User: The target is a bacterial RNA-binding protein: MTSENYLSQTRELAGVPVNVTSYKIGDRFYCHVSSVDPGATIARVEAASSAAAETLALGKAAARLSGKRG

The starting binder is: LRRRLVRAGRRLRRVLRRSKSPRLRRKGRIVRRELNRVIRAMRRGAPEAEIKRRLRNFLHAASQSEAAAEALGDREAERYAGTLISYNKKMLA

Predicted structure:
């Protein structure tokens, strides 16, 4: 089994620099959002499409970074 | 960086092999396989494209291990997987 369509880019999310990593294995799409430093995973999802995986991962990461624990 | 990646992979494999969870032990076997593939490609002096392909497969194995560890509440395995993921991404940069 081999990963395909690998993409990784740095974005800013809620004022925090993050890495958004996307790839496909078989019929499943994966997206990770992690902090740039120290690289800790903030959110990861698996979905039926690349767009769905990215949207869900970004949403989860944004919620976690916005601090629901105010 | 190569040495840190290999060390991180071996540490994650060790933690996964010790787990009471069959799911995590299986992830450990996959991590071992992908680590060996990366090491072999590097030792042979394989083209950069091939090494990066192996690193992407290794990244996925580490990510699946992190997800499984998180789901099972195994914070140690989750932390070791996170470290490997970080080094793997630096190698891919």
């Amino acid at each position: 089994m081999t990963s395909e369509n690998y993409l990784s880019q740095t974005r800013e999310l809620a004022g925090v620099p993050v890495n958004v990593t996307s790839y496909k294995i078989g019929d499943r799409f994966y997206c990770h959002v992690s902090s740039v430093d120290p690289g800790a995973t903030i959110a990861r999802v698996e979905a039926a499409s690349s767009a769905a995986a990215e949207t869900l991962a970004l949403g989860k990461a944004a919620a976690r970074l916005s601090g629901k624990r105010g | 960086l190569r040495r840190r990646l290999v060390r991180a992979g071996r540490r994650l494999r060790r933690v996964l092999r010790r787990s009471k969870s069959p799911r995590l032990r299986r992830k450990g076997r996959i991590v071992r396989r992908e680590l060996n593939r990366v090491i072999r490609a590097m030792r042979r002096g394989a083209p950069e494209a091939e090494i990066k392909r192996r690193l992407r497969n290794f990244l996925h194995a580490a990510s699946q291990s992190e997800a499984a560890a998180e789901a099972l509440g195994d914070r140690e395995a989750e932390r070791y997987a996170g470290t490997l993921i970080s080094y793997n991404k630096k190698m891919l940069a």

Advisor: All structures and binding outcomes here are computed predictions, not measurements.

User: True or false: the binder's S63Q variant is predicted to bind less tightly than the starting sequence.

Advisor: True. Neither serine nor glutamine at this helix 3 position yields a reliable pose, so contacts cannot explain the drop. The start remains the parent sequence.

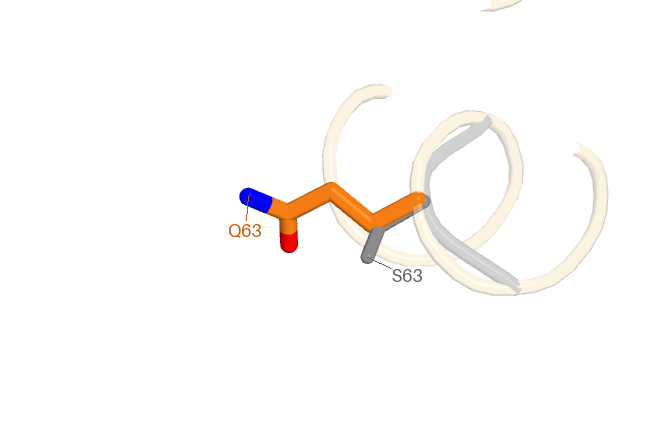
S63Q with the old binder overlaid on the new pose, the old side chain gray and the new orange; target residues, blue in close-ups, are too distant to appear. Each close-up shows one of several predicted models, with close polar atoms joined by dashes; a bond that most other predictions lack is treated as absent in the text.

User: What is the expected affinity change for L59Y?

Advisor: A decrease. With a larger, aromatic side chain on helix 3, the binder's placement is still uncertain, leaving the cause unclear. L59 stays.

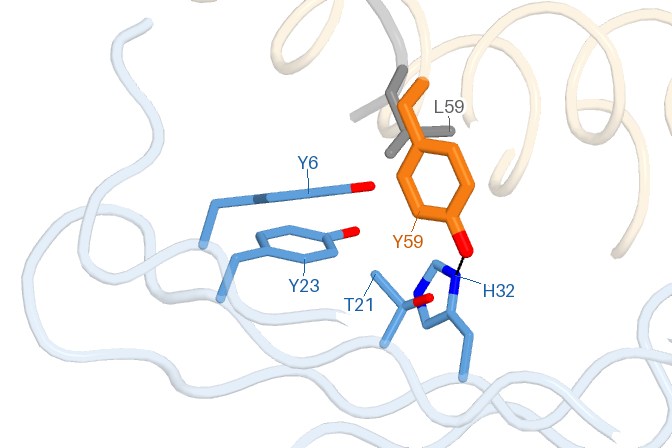
L59Y with target Y6, T21, Y23 and H32.

User: True or false: relative to the parent sequence, N57L/S65A/A93M is predicted to favor binding.

Advisor: True, and a credible pose emerges. On helix 3, L57 rests against target I25, while A65 makes no lasting contact. M93, at the binder's tail, grazes target Y6. Pairing leucine with a nonpolar isoleucine plausibly helps, though no change is tested alone. All three enter the parent sequence.

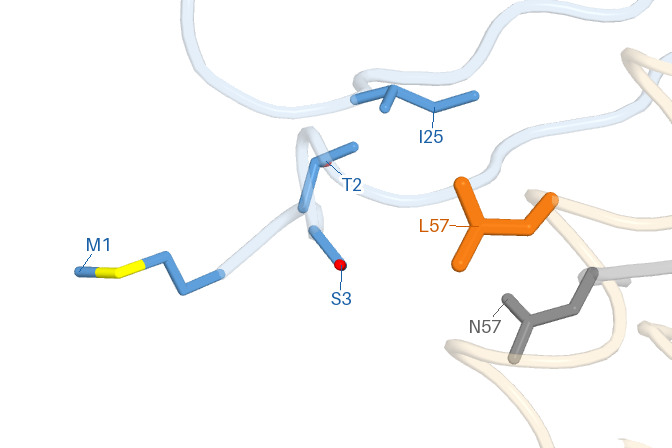
N57L with target M1, T2, S3 and I25.

User: Up, down, or flat: predicted binding after G9A/R56M/S63D?

Advisor: Up. On helix 3, R56 lies against target N5 and hydrogen-bonds to the backbone of target K24. M56 gives up that bond but packs against target N5, Y6 and Y23. D63 keeps the serine's hydrogen bond to target H32, packs against H32 and R44, and forms a salt bridge with R44.

Position 9, in helix 1, stays off the interface, and binder K52 gains contact with target M1. Nonpolar packing and charge pairing may both contribute, but the credit cannot be divided. All three changes carry forward.

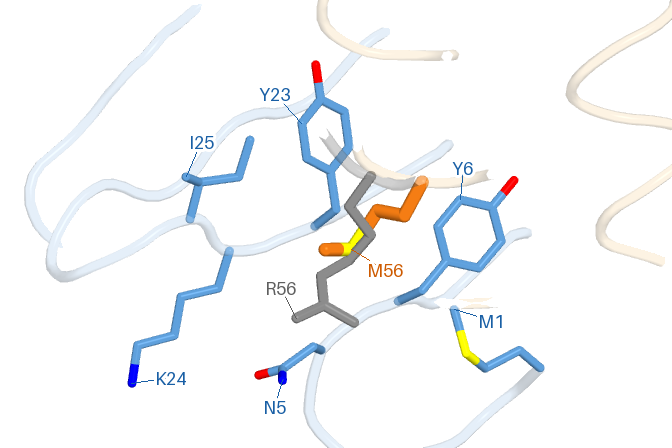
R56M with target M1, N5, Y6, Y23, K24 and I25.

User: True or false: K52A/S86K/L92F is modelled to bind less tightly than the parent sequence.

Advisor: True. Shortening K52 on helix 3 leaves only a glancing contact with target M1. On helix 4, K86 loses the serine's faint touch on target P38 and G39, while F92 keeps the leucine's contact with target Y6. Both F92 and binder E48 now reach target M1, yet this design is dropped, with no single change clearly responsible.

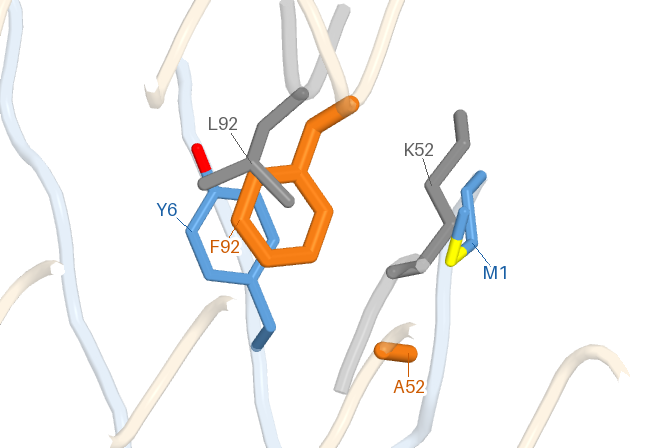
L92F and K52A with target M1 and Y6.

User: What is the expected affinity change for R13K/H60Q/D63F?

Advisor: A large decrease, with no dependable pose left. R13, in helix 1, has no steady target contact to lose. H60, on helix 3, hydrogen-bonds to target Y23 and nestles against Y23, I25 and Y30. Glutamine lacks its ring, and F63 cannot replace the aspartate's salt bridge to target R44. Either loss could be decisive. The parent sequence stands.

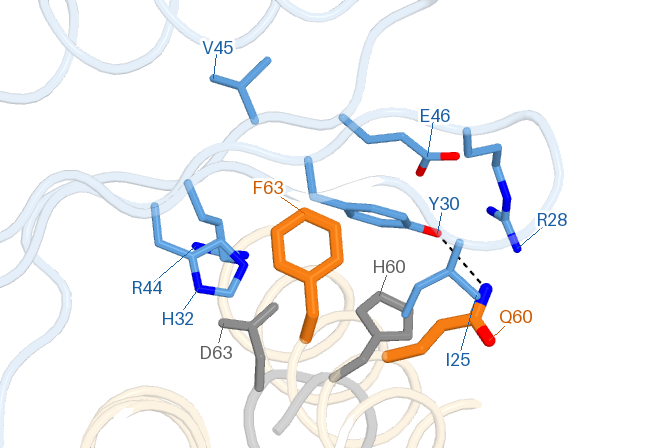
D63F and H60Q with target residues including I25, Y30, H32 and R44.

User: True or false: L92F alone is predicted to favor binding over the parent sequence.

Advisor: False; it is predicted to disfavor binding. Phenylalanine meets target Y6 as leucine does, but binder M56 loses its own contact with Y6. The rigid ring may disturb the packing there. L92 stays.

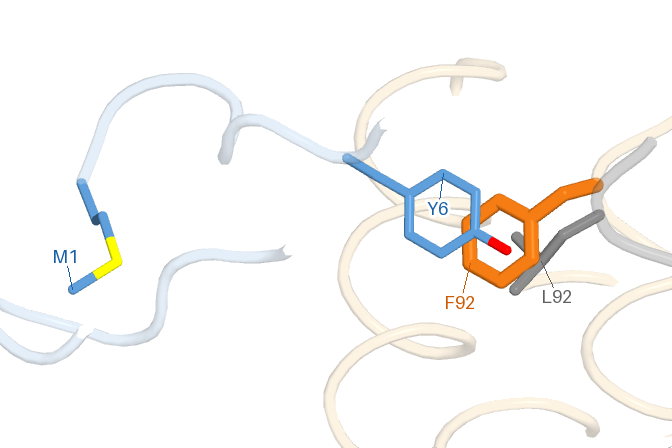
L92F with target M1 and Y6.

User: Up, down, or flat: computed binding after I85L?

Advisor: Up. I85, on helix 4, has no persistent target contact, whereas leucine brushes target H32, T41 and R44. Binder K89 also gains packing and a hydrogen bond with H32. Moving the side chain's branch away from the backbone may let this helix settle better. L85 joins the parent sequence.

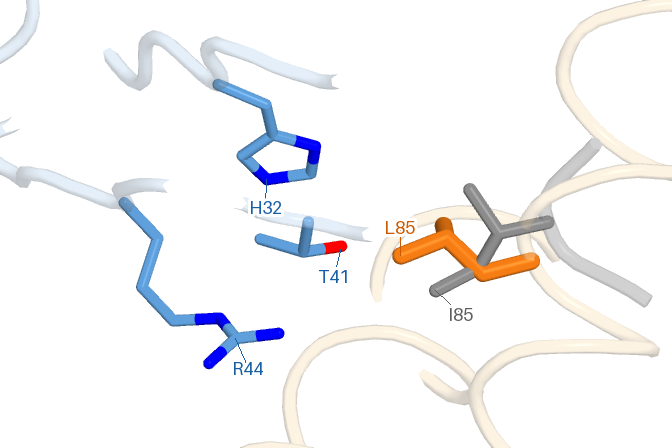
I85L with target H32, T41 and R44.

User: True or false: E66D is predicted to bind less tightly than the parent sequence.

Advisor: True, by a wide margin. Like glutamate, aspartate on helix 3 hydrogen-bonds to target T41 and packs and forms a salt bridge with target R44. However, binder L59 loses target Y6, and binder K89 loses target H32. The shorter acid may keep its partners only by shifting the binder. E66 stays.

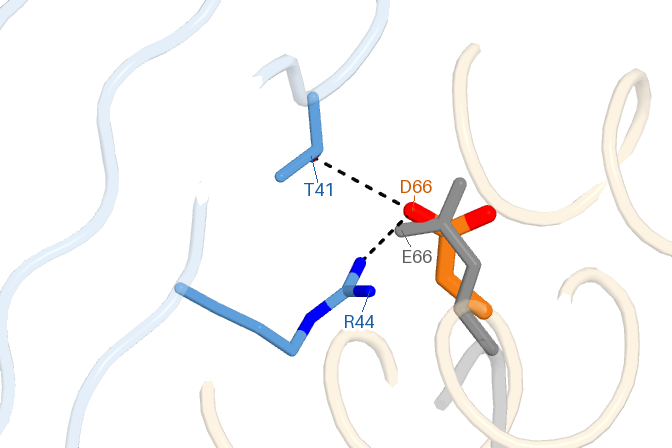
E66D with target T41 and R44.

User: What is the expected affinity change for H60W/D63W/E70Q?

Advisor: A steep decrease, and the pose becomes unreliable. Bulky tryptophans replace the histidine beside target Y23 and the aspartate beside target H32 and R44. Both D63 and E70, farther along helix 3, form salt bridges with R44 that neutral replacements cannot make. Crowding and lost charge are both plausible causes, and none of these changes is kept.

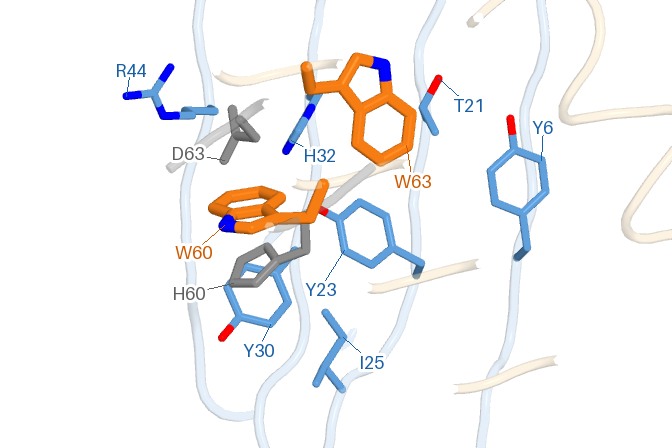
D63W and H60W with target residues including Y23, Y30, H32 and R44.

User: True or false: relative to the parent sequence, D63H is modelled to favor binding.

Advisor: False; it is predicted to disfavor binding strongly. This change alone leaves no trustworthy pose. Histidine can form hydrogen bonds, but it is bulkier and lacks the negative charge, suggesting that a small acid fits best beside target H32 and R44. D63 stays.

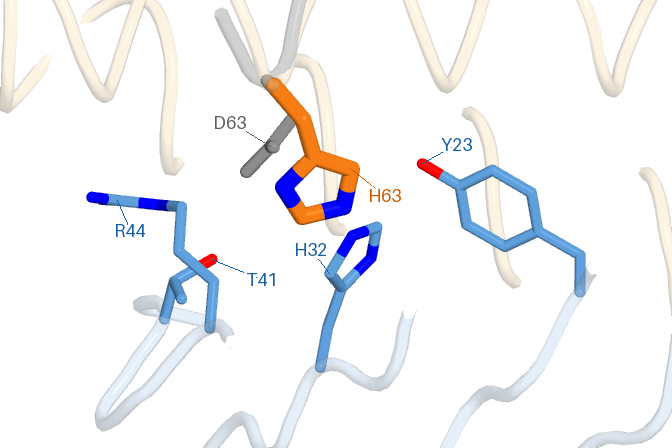
D63H with target Y23, H32, T41 and R44.

User: Up, down, or flat: predicted binding after L92M?

Advisor: Up. Both residues pack against target Y6, so the contacts alone don't explain the gain. Flexible, unbranched methionine may fit the ring better than leucine or phenylalanine does. M92 enters the parent sequence.

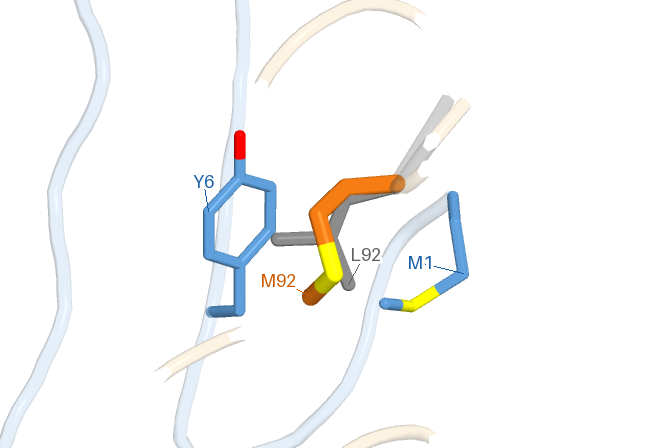
L92M with target M1 and Y6.

User: True or false: M93Y is expected to bind less tightly than the parent sequence.

Advisor: True, much less tightly. The terminal methionine has no steady target contact in the parent sequence, and tyrosine only skims target M1 and S8. That doesn't account for so large a drop. M93 stays.

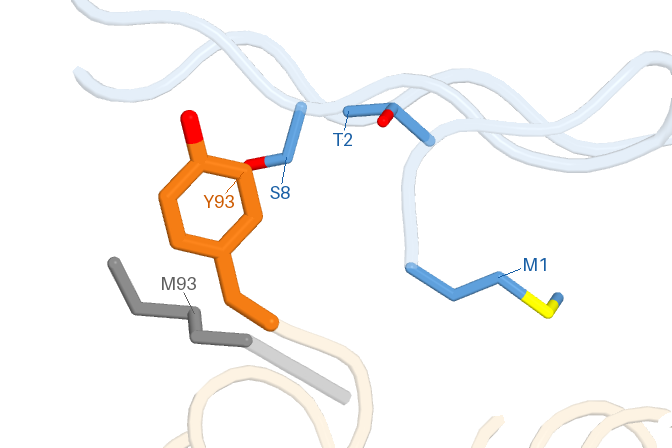
M93Y with target M1, T2 and S8.

User: What is the expected affinity change for M92Q?

Advisor: A large decrease. Glutamine still reaches target Y6, but binder K89 no longer packs against target H32. Since glutamine resembles methionine in length and flexibility, its polar amide is the likely mismatch. M92 stays.

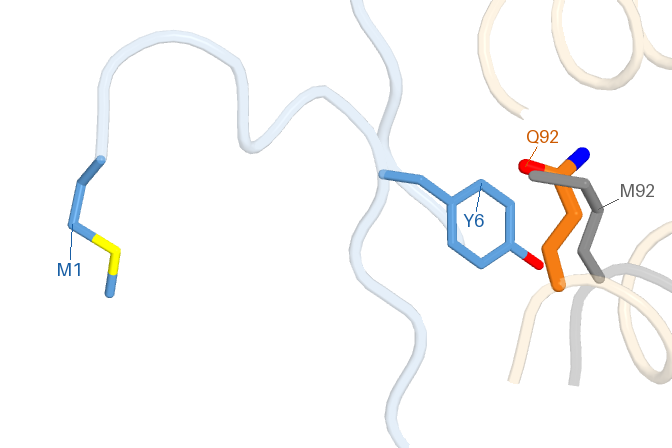
M92Q with target M1 and Y6.

User: True or false: D63E/E66Q/A67L is predicted to favor binding over the parent sequence.

Advisor: False; predicted binding falls sharply, and no convincing pose remains. All three original helix 3 residues touch target R44. E63 lengthens one acid, Q66 neutralizes another, and L67 adds bulk where alanine sits against the arginine. Any of these could upset the fit, and the parent sequence stands.

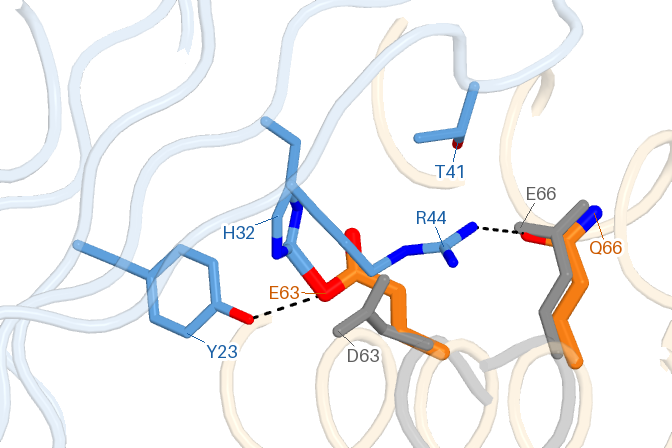
D63E and E66Q with target Y23, H32, T41 and R44.

User: Up, down, or flat: modelled binding after M56R/E78M/M93A?

Advisor: Far down, without a well-defined pose. M56 packs against target N5, Y6 and Y23, while neither E78 on helix 4 nor M93 holds a target contact. Losing that methionine's packing may hurt, but an earlier parent sequence docks with R56, so the other changes may matter too. None is kept.

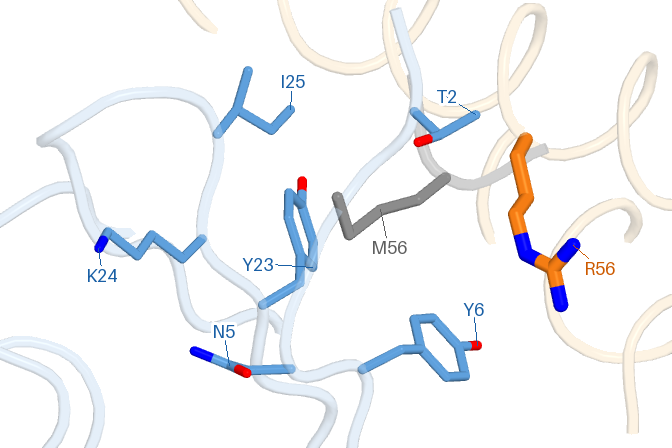
M56R with target residues including N5, Y6, Y23 and K24.

User: True or false: K52R is predicted to bind less tightly than the parent sequence.

Advisor: False; predicted binding is roughly equal. The lysine by now has no stable target contact, and arginine keeps the charge while just grazing target Y6. K52 stays.

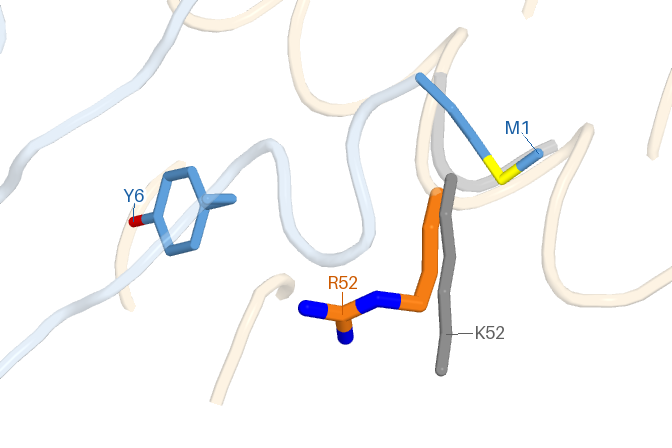
K52R with target M1 and Y6.

User: Which design is best overall?

Advisor: The one carrying G9A/R56M/N57L/S63D/S65A/I85L/L92M/A93M, which has a confidently modelled interface and is predicted to bind far better than the start: LRRRLVRAARRLRRVLRRSKSPRLRRKGRIVRRELNRVIRAMRRGAPEAEIKRRLMLFLHAADQAEAAAEALGDREAERYAGTLLSYNKKMMM

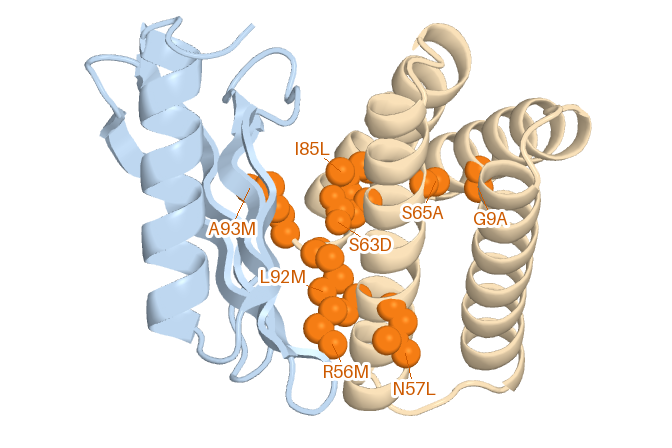
The final complex, with the target pale blue, the binder pale orange and side chains that differ from the start as orange spheres.

User: What does this target want from a binder?

Advisor: The predictions favor helix 3 lying across the target's strands, supported by helix 4. One end of the interface is largely nonpolar: binder M56, L59 and M92 gather around target Y6, M56 and L59 also meet target Y23, and L57 covers target I25. At position 92, flexible methionine does best. Binder H60 offers a ring to target Y23, I25 and Y30, plus a hydrogen bond to Y23.

The other end favors acids around target R44: aspartate at 63, which also bonds to target H32, the longer glutamate at 66, which also bonds to target T41, and E70, with small A67 alongside. On helix 4, leucine at 85 appears to help K89 engage target H32.

The predictions argue against histidine at 63, a shorter acid at 66, phenylalanine or glutamine at 92, and tyrosine at 93. Replacing H60, enlarging A67 or neutralizing E66 or E70 also looks risky, though those changes are seen only in combination.